# Shaping a minibinder against ribosomal protein bS6

Our target was bS6, a protein of the bacterial small ribosomal subunit: MNQYEIAVLYHPDLEVDLTKAEERVTKIITDNGGKITAADNWGKRKLAYTIKKQEHAVYVFYTVEMPGEGVLKTEATLNITDEVIRYLIVRPDLKKIAKAEAIKADKLKKAAERGDRANDDDKDEEKDEE

We began with this 76-residue minibinder: NEIRSIIALYGGARDYSQNRRFMEELERLYDRGELTEEAIRRAYEEYSEKIEDPREREYLEMAAEIIAAALEKEQQ

The predicted pose of the binder on its target:
């Protein structure tokens, strides 16, 4: 079991009612051993680079726990799913992300406690974490 | 900050060296208050030109779309 982020760009006409398209995509994920732990719908947004003759897409991001062998099968089925104009599956480096978040949170906390510039404390903390 | 986390998420994937450099450039621009849709497009064009692997090029295109969307979302 690994954690993945699955970005799905849905056809923009589906903004009106995304329910059936999401049910299809989430079924693809669960049929391949995935468990959806979060979903983040960003709504319909303009595409900077015009994918599949669409100027817009509906963006939904899924956080998924899935066995590694399920990823290729999920991709294969998403490739033939008409409602999905594009997708991307990423395996995040959770340790690197968690370390970056912890450093950011600590810098913010120390700045708030002092009400000042956060320059010297940041350097000392990063050296200590090697 | 959501945009910096998104850059970190998509910037470390699969030894895509031009994507990593692209994301480092976007992070620098963001930290300087200079990250705009136009800046993303300019950086995308510069770095995609150097990519020979079509899989890396496709990845960069999608990542650029996501970051542009995240920037727009932040401004709402």
């Amino acid at each position: 079991m690994n954690q993945y982020e699955i970005a799905v760009l849905y056809h923009p006409d589906l903004e009106v009612d995304l329910t059936k398209a999401e049910e299809r995509v989430t079924k693809i994920i669960t049929d391949n051993g995935g468990k959806i732990t979060a979903a983040d719908n960003w709504g319909k947004r303009k595409l900077a680079y015009t994918i599949k003759k669409q100027e817009h897409a509906v963006y939904v991001f899924y956080t998924v726990e899935m066995p590694g062998e399920g990823v290729l099968k999920t991709e294969a089925t998403l490739n033939i799913t008409d409602e999905v104009i594009r997708y991307l599956i990423v395996r995040p480096d959770l340790k690197k992300i968690a370390k970056a978040e912890a450093i950011k949170a600590d810098k913010l906390k120390k700045a708030a406690e002092r009400g000042d510039r956060a320059n010297d404390d940041d350097k000392d903390e990063e050296k200590d974490e090697e | 900050n959501e945009i910096r986390s998104i850059i970190a998420l998509y910037g470390g994937a699969r030894d895509y060296s031009q994507n990593r450099r692209f994301m480092e450039e976007l992070e620098r621009l963001y930290d300087r208050g200079e990250l705009t849709e136009e800046a993303i497009r300019r950086a995308y064009e510069e770095y995609s030109e150097k990519i020979e692997d079509p899989r890396e090029r496709e990845y960069l295109e999608m990542a650029a779309e996501i970051i542009a969307a995240a920037l727009e979302k932040e401004q709402q």

The site lay across the target's strands, which displayed A7, L9, W42, Y59, F61, L88 and V90, and extended to a loop running from L47 to I51. The binder faced it mainly with helices 1 and 4. Every structure, and the effect of every mutation, came from prediction rather than measurement. Each trial modified the best design so far, which we will call the reference.

## Helix 1 and the target loop

Trial 1 made Y10V in helix 1, where the tyrosine lay against target L88 and V90. Predicted affinity fell sharply. Valine only grazed V90, so it was probably too short to cover this hydrophobic patch.

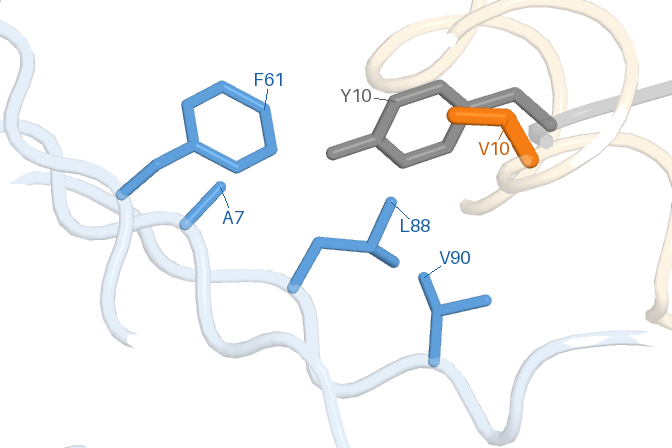
Y10V near target L88 and V90, with the old side chain gray, the new one orange and target residues blue. Here and below, any dashes link polar atoms that lie close in one sampled model; some don't hold up in repeat predictions, and the text doesn't count them.

Trial 2 combined S17R, E37I and E65Y. Binder S17 had no lasting contact and E37 brushed target A48, while E65, in helix 4, lay along the target loop and hydrogen-bonded to its backbone. The modelled interaction got stronger, and this became the reference. Y65 gave up those bonds but kept the loop packing, reached target L9 and made a backbone hydrogen bond with target Y59. Neither R17 nor I37 engaged the target, which suggests that burying the ring helped, although no trial isolated it.

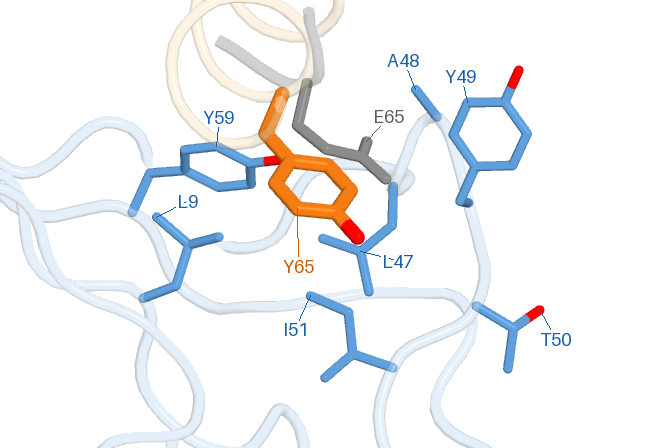
E65Y among target L9, L47, A48, Y49, I51 and Y59.

## The rim near target E5 and R45

Trial 3 introduced L9R in helix 1, replacing a leucine that touched target E5, V90 and P92. Computed binding held level, and the reference stayed. Arginine formed a salt bridge with target E5 and leaned on I97, perhaps making up for the lost packing.

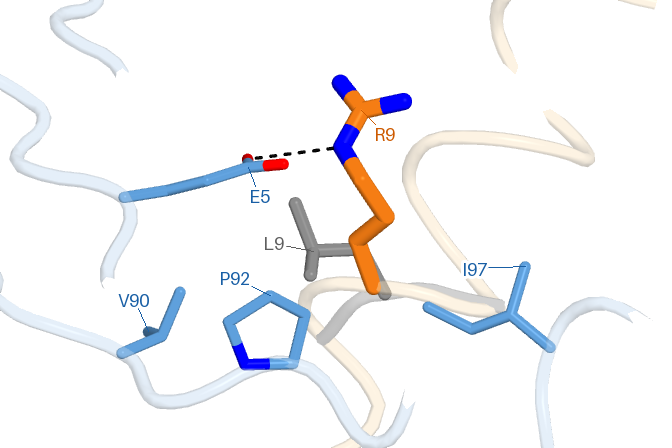
L9R beside target E5, V90, P92 and I97.

Trial 4 made Q76W at the binder's C-terminus, where glutamine hydrogen-bonded to target R45. The variant was predicted to bind more weakly and was dropped. Tryptophan found no stable partner, so a polar contact had apparently been lost with nothing in return.

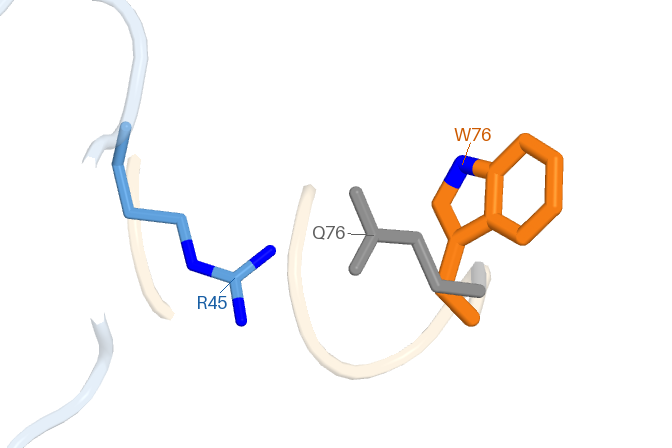
Q76W and target R45.

Trial 5 placed E72P late in helix 4. The glutamate had rested on target R45 and bonded to the backbone of K46. Predicted affinity hardly moved, and the mutation was not kept. Proline lost both contacts, and binder K73 and Q76 also let go. New contacts from binder A68 and A69 may have compensated.

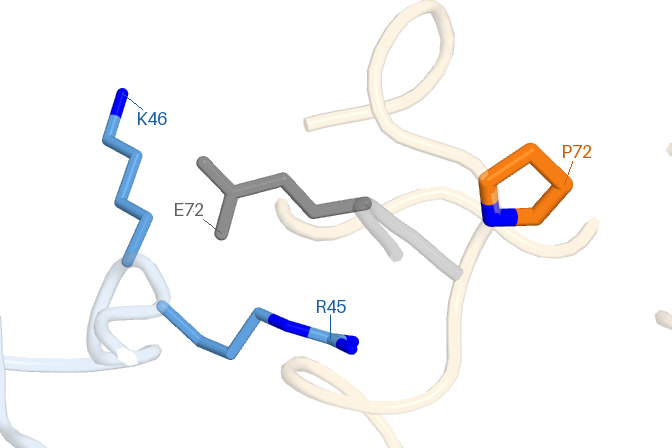
E72P beside target R45 and K46.

## The strand surface and the adjoining loop

Trial 6 tested I66Y in helix 4, where isoleucine sat on target W42 and F61. It scored far below the reference. Tyrosine kept both partners and added target A7, so the contacts alone did not explain the drop. Possibly the ring was too bulky here, or its hydroxyl was buried without a partner.

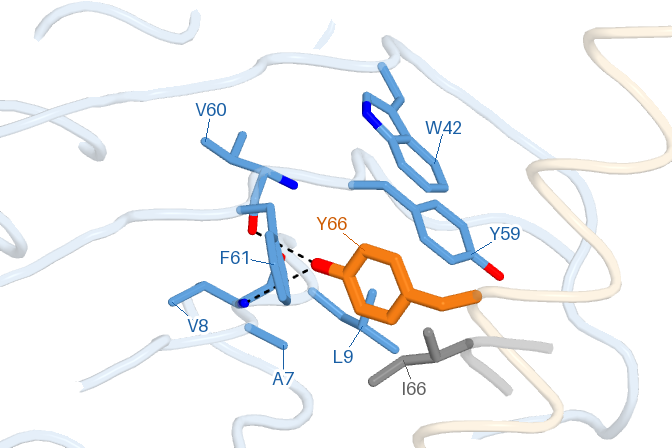
I66Y among target A7, W42, Y59 and F61.

Trial 7 brought together Y65D, I67A and A68V. Binder Y65 spanned target L9 and the loop, I67 had no regular partner on the target, and A68 skimmed target A48. Computed binding went down steeply. Aspartate hydrogen-bonded to the loop backbone but packed only against A48, as did the new valine, and binder R41 and E45 lost hold of target Y49. Losing the ring's broad coverage was a plausible cause, though the other mutations may have contributed.

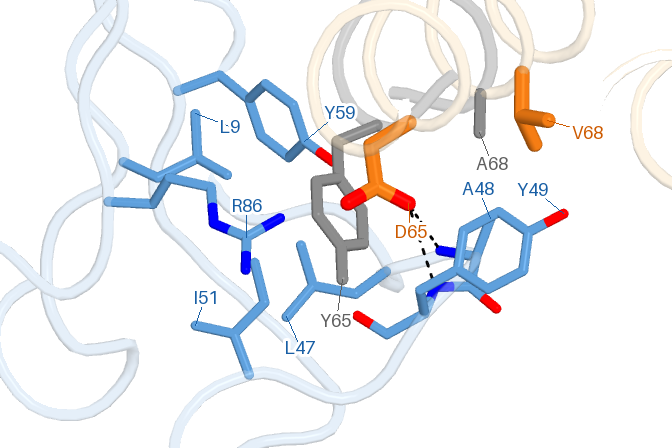
Y65D and A68V near target L9, L47, A48, Y49 and I51.

Trial 8 combined A8I, L9W and I66Y. Binder A8 just reached target I97, binder L9 met target E5, V90 and P92, and I66 met target W42 and F61. The modelled interaction became much weaker. The binder could not be placed reliably, so there were no new contacts to interpret. I66Y had been damaging alone and may have been enough to cause this.

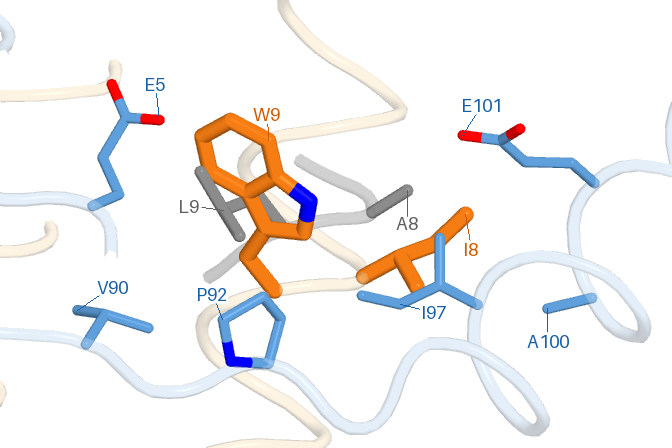
L9W and A8I near target E5, V90, P92 and I97.

## Around target Y49, L88 and F61

Trial 9 shortened a helix 3 side chain with E45D, where glutamate hydrogen-bonded to target Y49. It scored on a par with the reference, which stayed in place. Aspartate made the same bond, so either length seemed adequate.

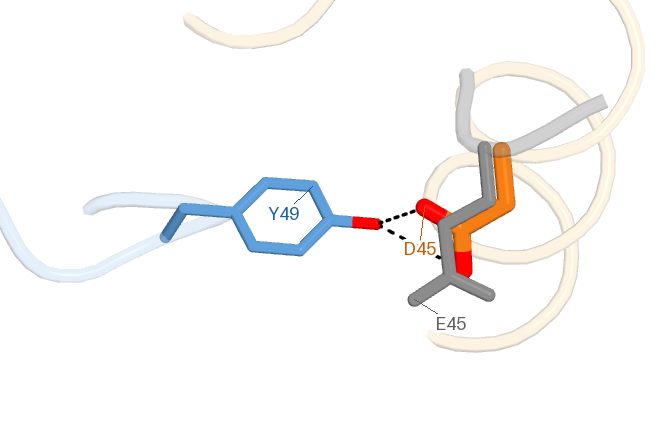
E45D and target Y49.

Trial 10, Y59F, removed a hydroxyl from the helix 4 tyrosine lying over target L88 and V90. Predicted affinity was essentially unchanged, and tyrosine was retained. Phenylalanine covered the same pair, suggesting that the hydroxyl added little.

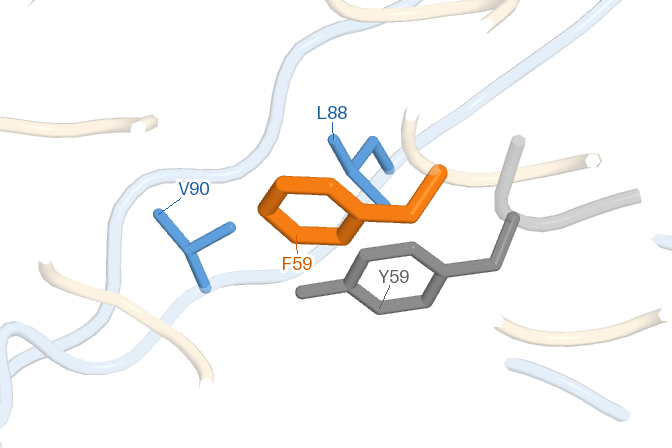
Binder Y59F beside target L88 and V90.

Trial 11 made I66L, returning to the isoleucine on target W42 and F61. This design was predicted to bind more tightly and became the reference. Leucine touched target A7, Y59 and F61. Helix 1 gained contacts too, with binder E2 on target W42, binder I6 on F61 and binder Y10 on A7. Leucine matches isoleucine in size but branches farther from the backbone, and may have let both helices settle without tyrosine's bulk.

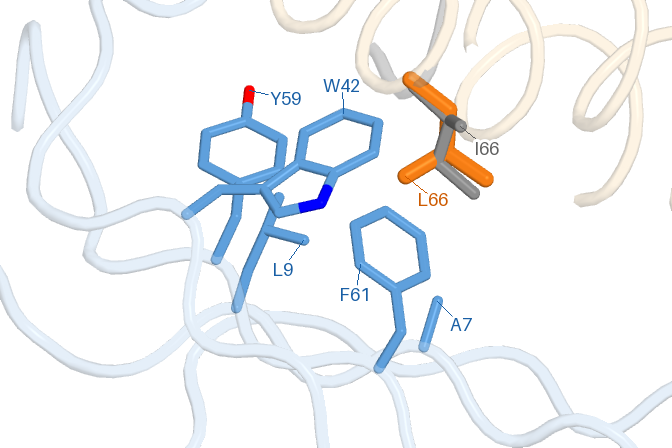
I66L among target A7, L9, W42, Y59 and F61.

## Helix 1 and its surroundings

Trial 12 introduced L9R, N19R and K73R. Binder L9 touched target E5 and P92, N19 stayed clear of the target, and K73 lay against target W42 and R45. Predicted affinity dropped a long way. R9 formed a salt bridge with target E5 and R73 with D40, but R73 also sat near the positive R45, and binder I6 and Y10 lost hydrophobic contacts. L9R alone had been neutral on an earlier reference. Repulsion or the lost packing may have outweighed the salt bridges, but no single mutation could be blamed.

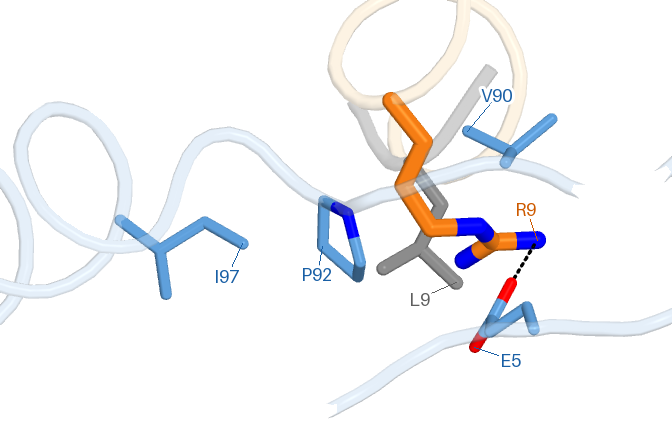
L9R with target E5, V90, P92 and I97.

Trial 13 made Y10F, where tyrosine now covered target A7, L88 and V90. Computed binding stayed about the same, and the reference stood. Phenylalanine held L88 and V90, though not A7. Recall the valine at this position: together, the two trials suggested that the ring mattered much more than its hydroxyl.

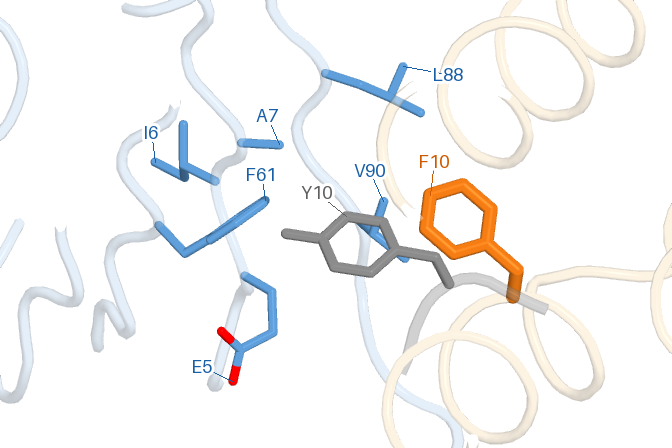
Y10F near target A7, F61, L88 and V90.

## Helix 4, from the target loop to L88

Trial 14 combined A64F, Y65E and E72K. Binder A64 lightly touched target A48, Y65 covered target L9 and the loop, and E72 met target R45 and K46. The variant scored far below the reference, and no dependable binding arrangement emerged. Removing the ring at 65 and putting lysine near target R45 were both plausible costs, but neither could be separated from the added bulk at 64.

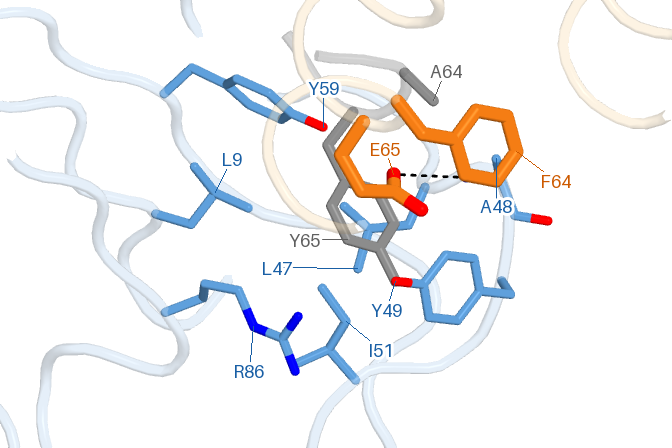
Y65E and A64F near target L9, L47, A48, Y49 and I51.

Trial 15 made A64M alone, at the alanine on the fringe of target A48. Predicted affinity rose, giving a new reference. Methionine lay against target A48 and Y49, and binder Y65 gained a hydrogen bond to the Y49 backbone, while binder R41 lost its bond with that residue. A long, flexible, nonpolar side chain probably covered loop surface that alanine could not reach.

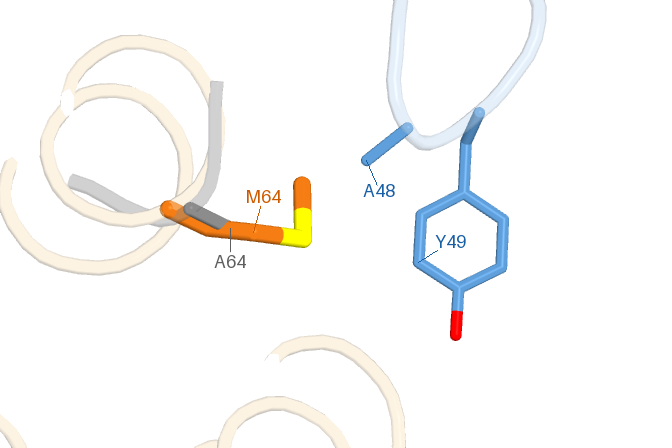
A64M beside target A48 and Y49.

Trial 16, E72A, trimmed the glutamate that contacted target R45 and the K46 backbone. The modelled interaction was about as strong as before, so the reference remained. Alanine made neither contact. As with proline, those interactions appeared dispensable.

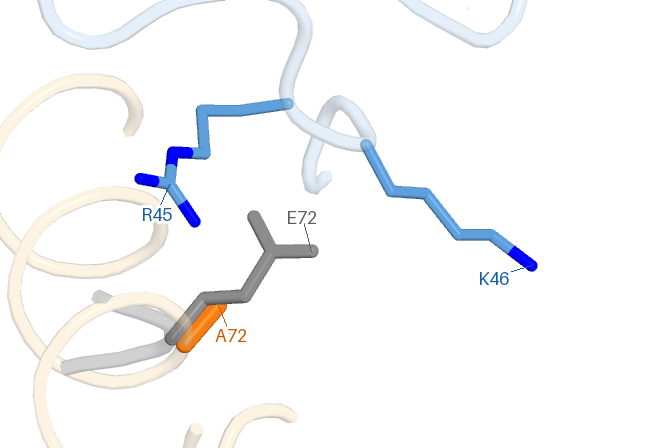
E72A with target R45 and K46.

Trial 17 made Y59R, replacing the binder tyrosine on target L88 and V90. Computed binding showed no clear change, and the mutation was not adopted. Arginine made only glancing contact with the pair, which suggested that this ring mattered less than binder Y10 on the same patch.

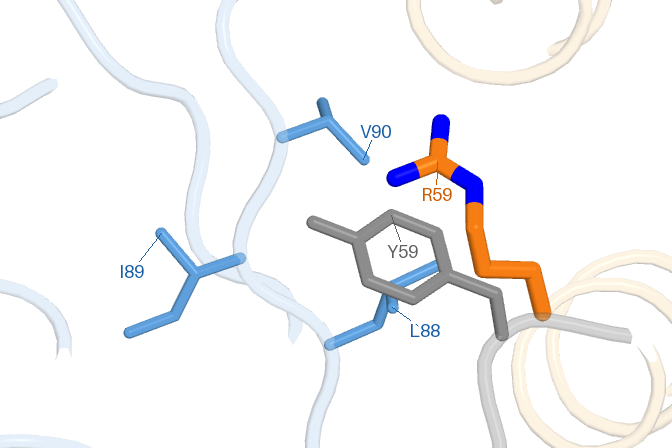
Binder Y59R near target L88 and V90.

## The whole interface

The best design came from trial 15 and carried S17R, E37I, A64M, E65Y and I66L. It was predicted to bind far more tightly than the start, with a confidently modelled interface.

Its sequence was: NEIRSIIALYGGARDYRQNRRFMEELERLYDRGELTIEAIRRAYEEYSEKIEDPREREYLEMAMYLIAAALEKEQQ

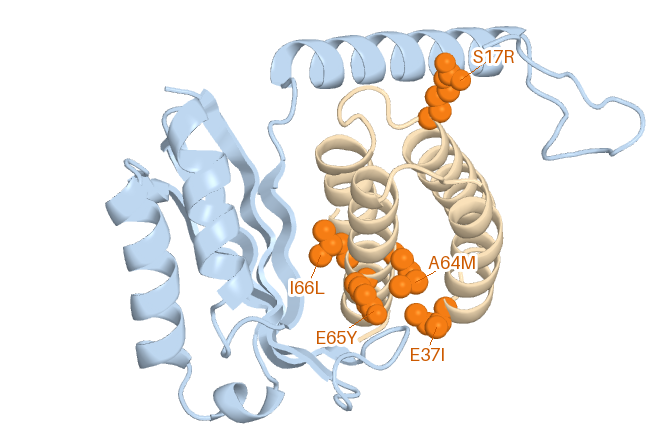
The final complex, with the target pale blue, the binder pale orange and side chains that differ from the start as orange spheres.

So what did this target want? The predictions favored hydrophobic side chains shaped to its strands and loop. On the strands, that meant an aromatic ring at binder position 10, over target L88 and V90, and leucine at 66, against target A7, Y59 and F61. Binder M62 also packed broadly there, though it was never varied. At the loop, the predictions favored methionine at 64 and designs with tyrosine at 65, a position only ever changed alongside others.

Binder positions 9, 45, 59 and 72 tolerated the single substitutions tried, while position 76 did better with a hydrogen-bonding glutamine than with tryptophan. The predictions argued against a small side chain at 10, tyrosine at 66 and, less certainly, an acidic residue at 65 or extra salt bridges gained at the expense of hydrophobic packing.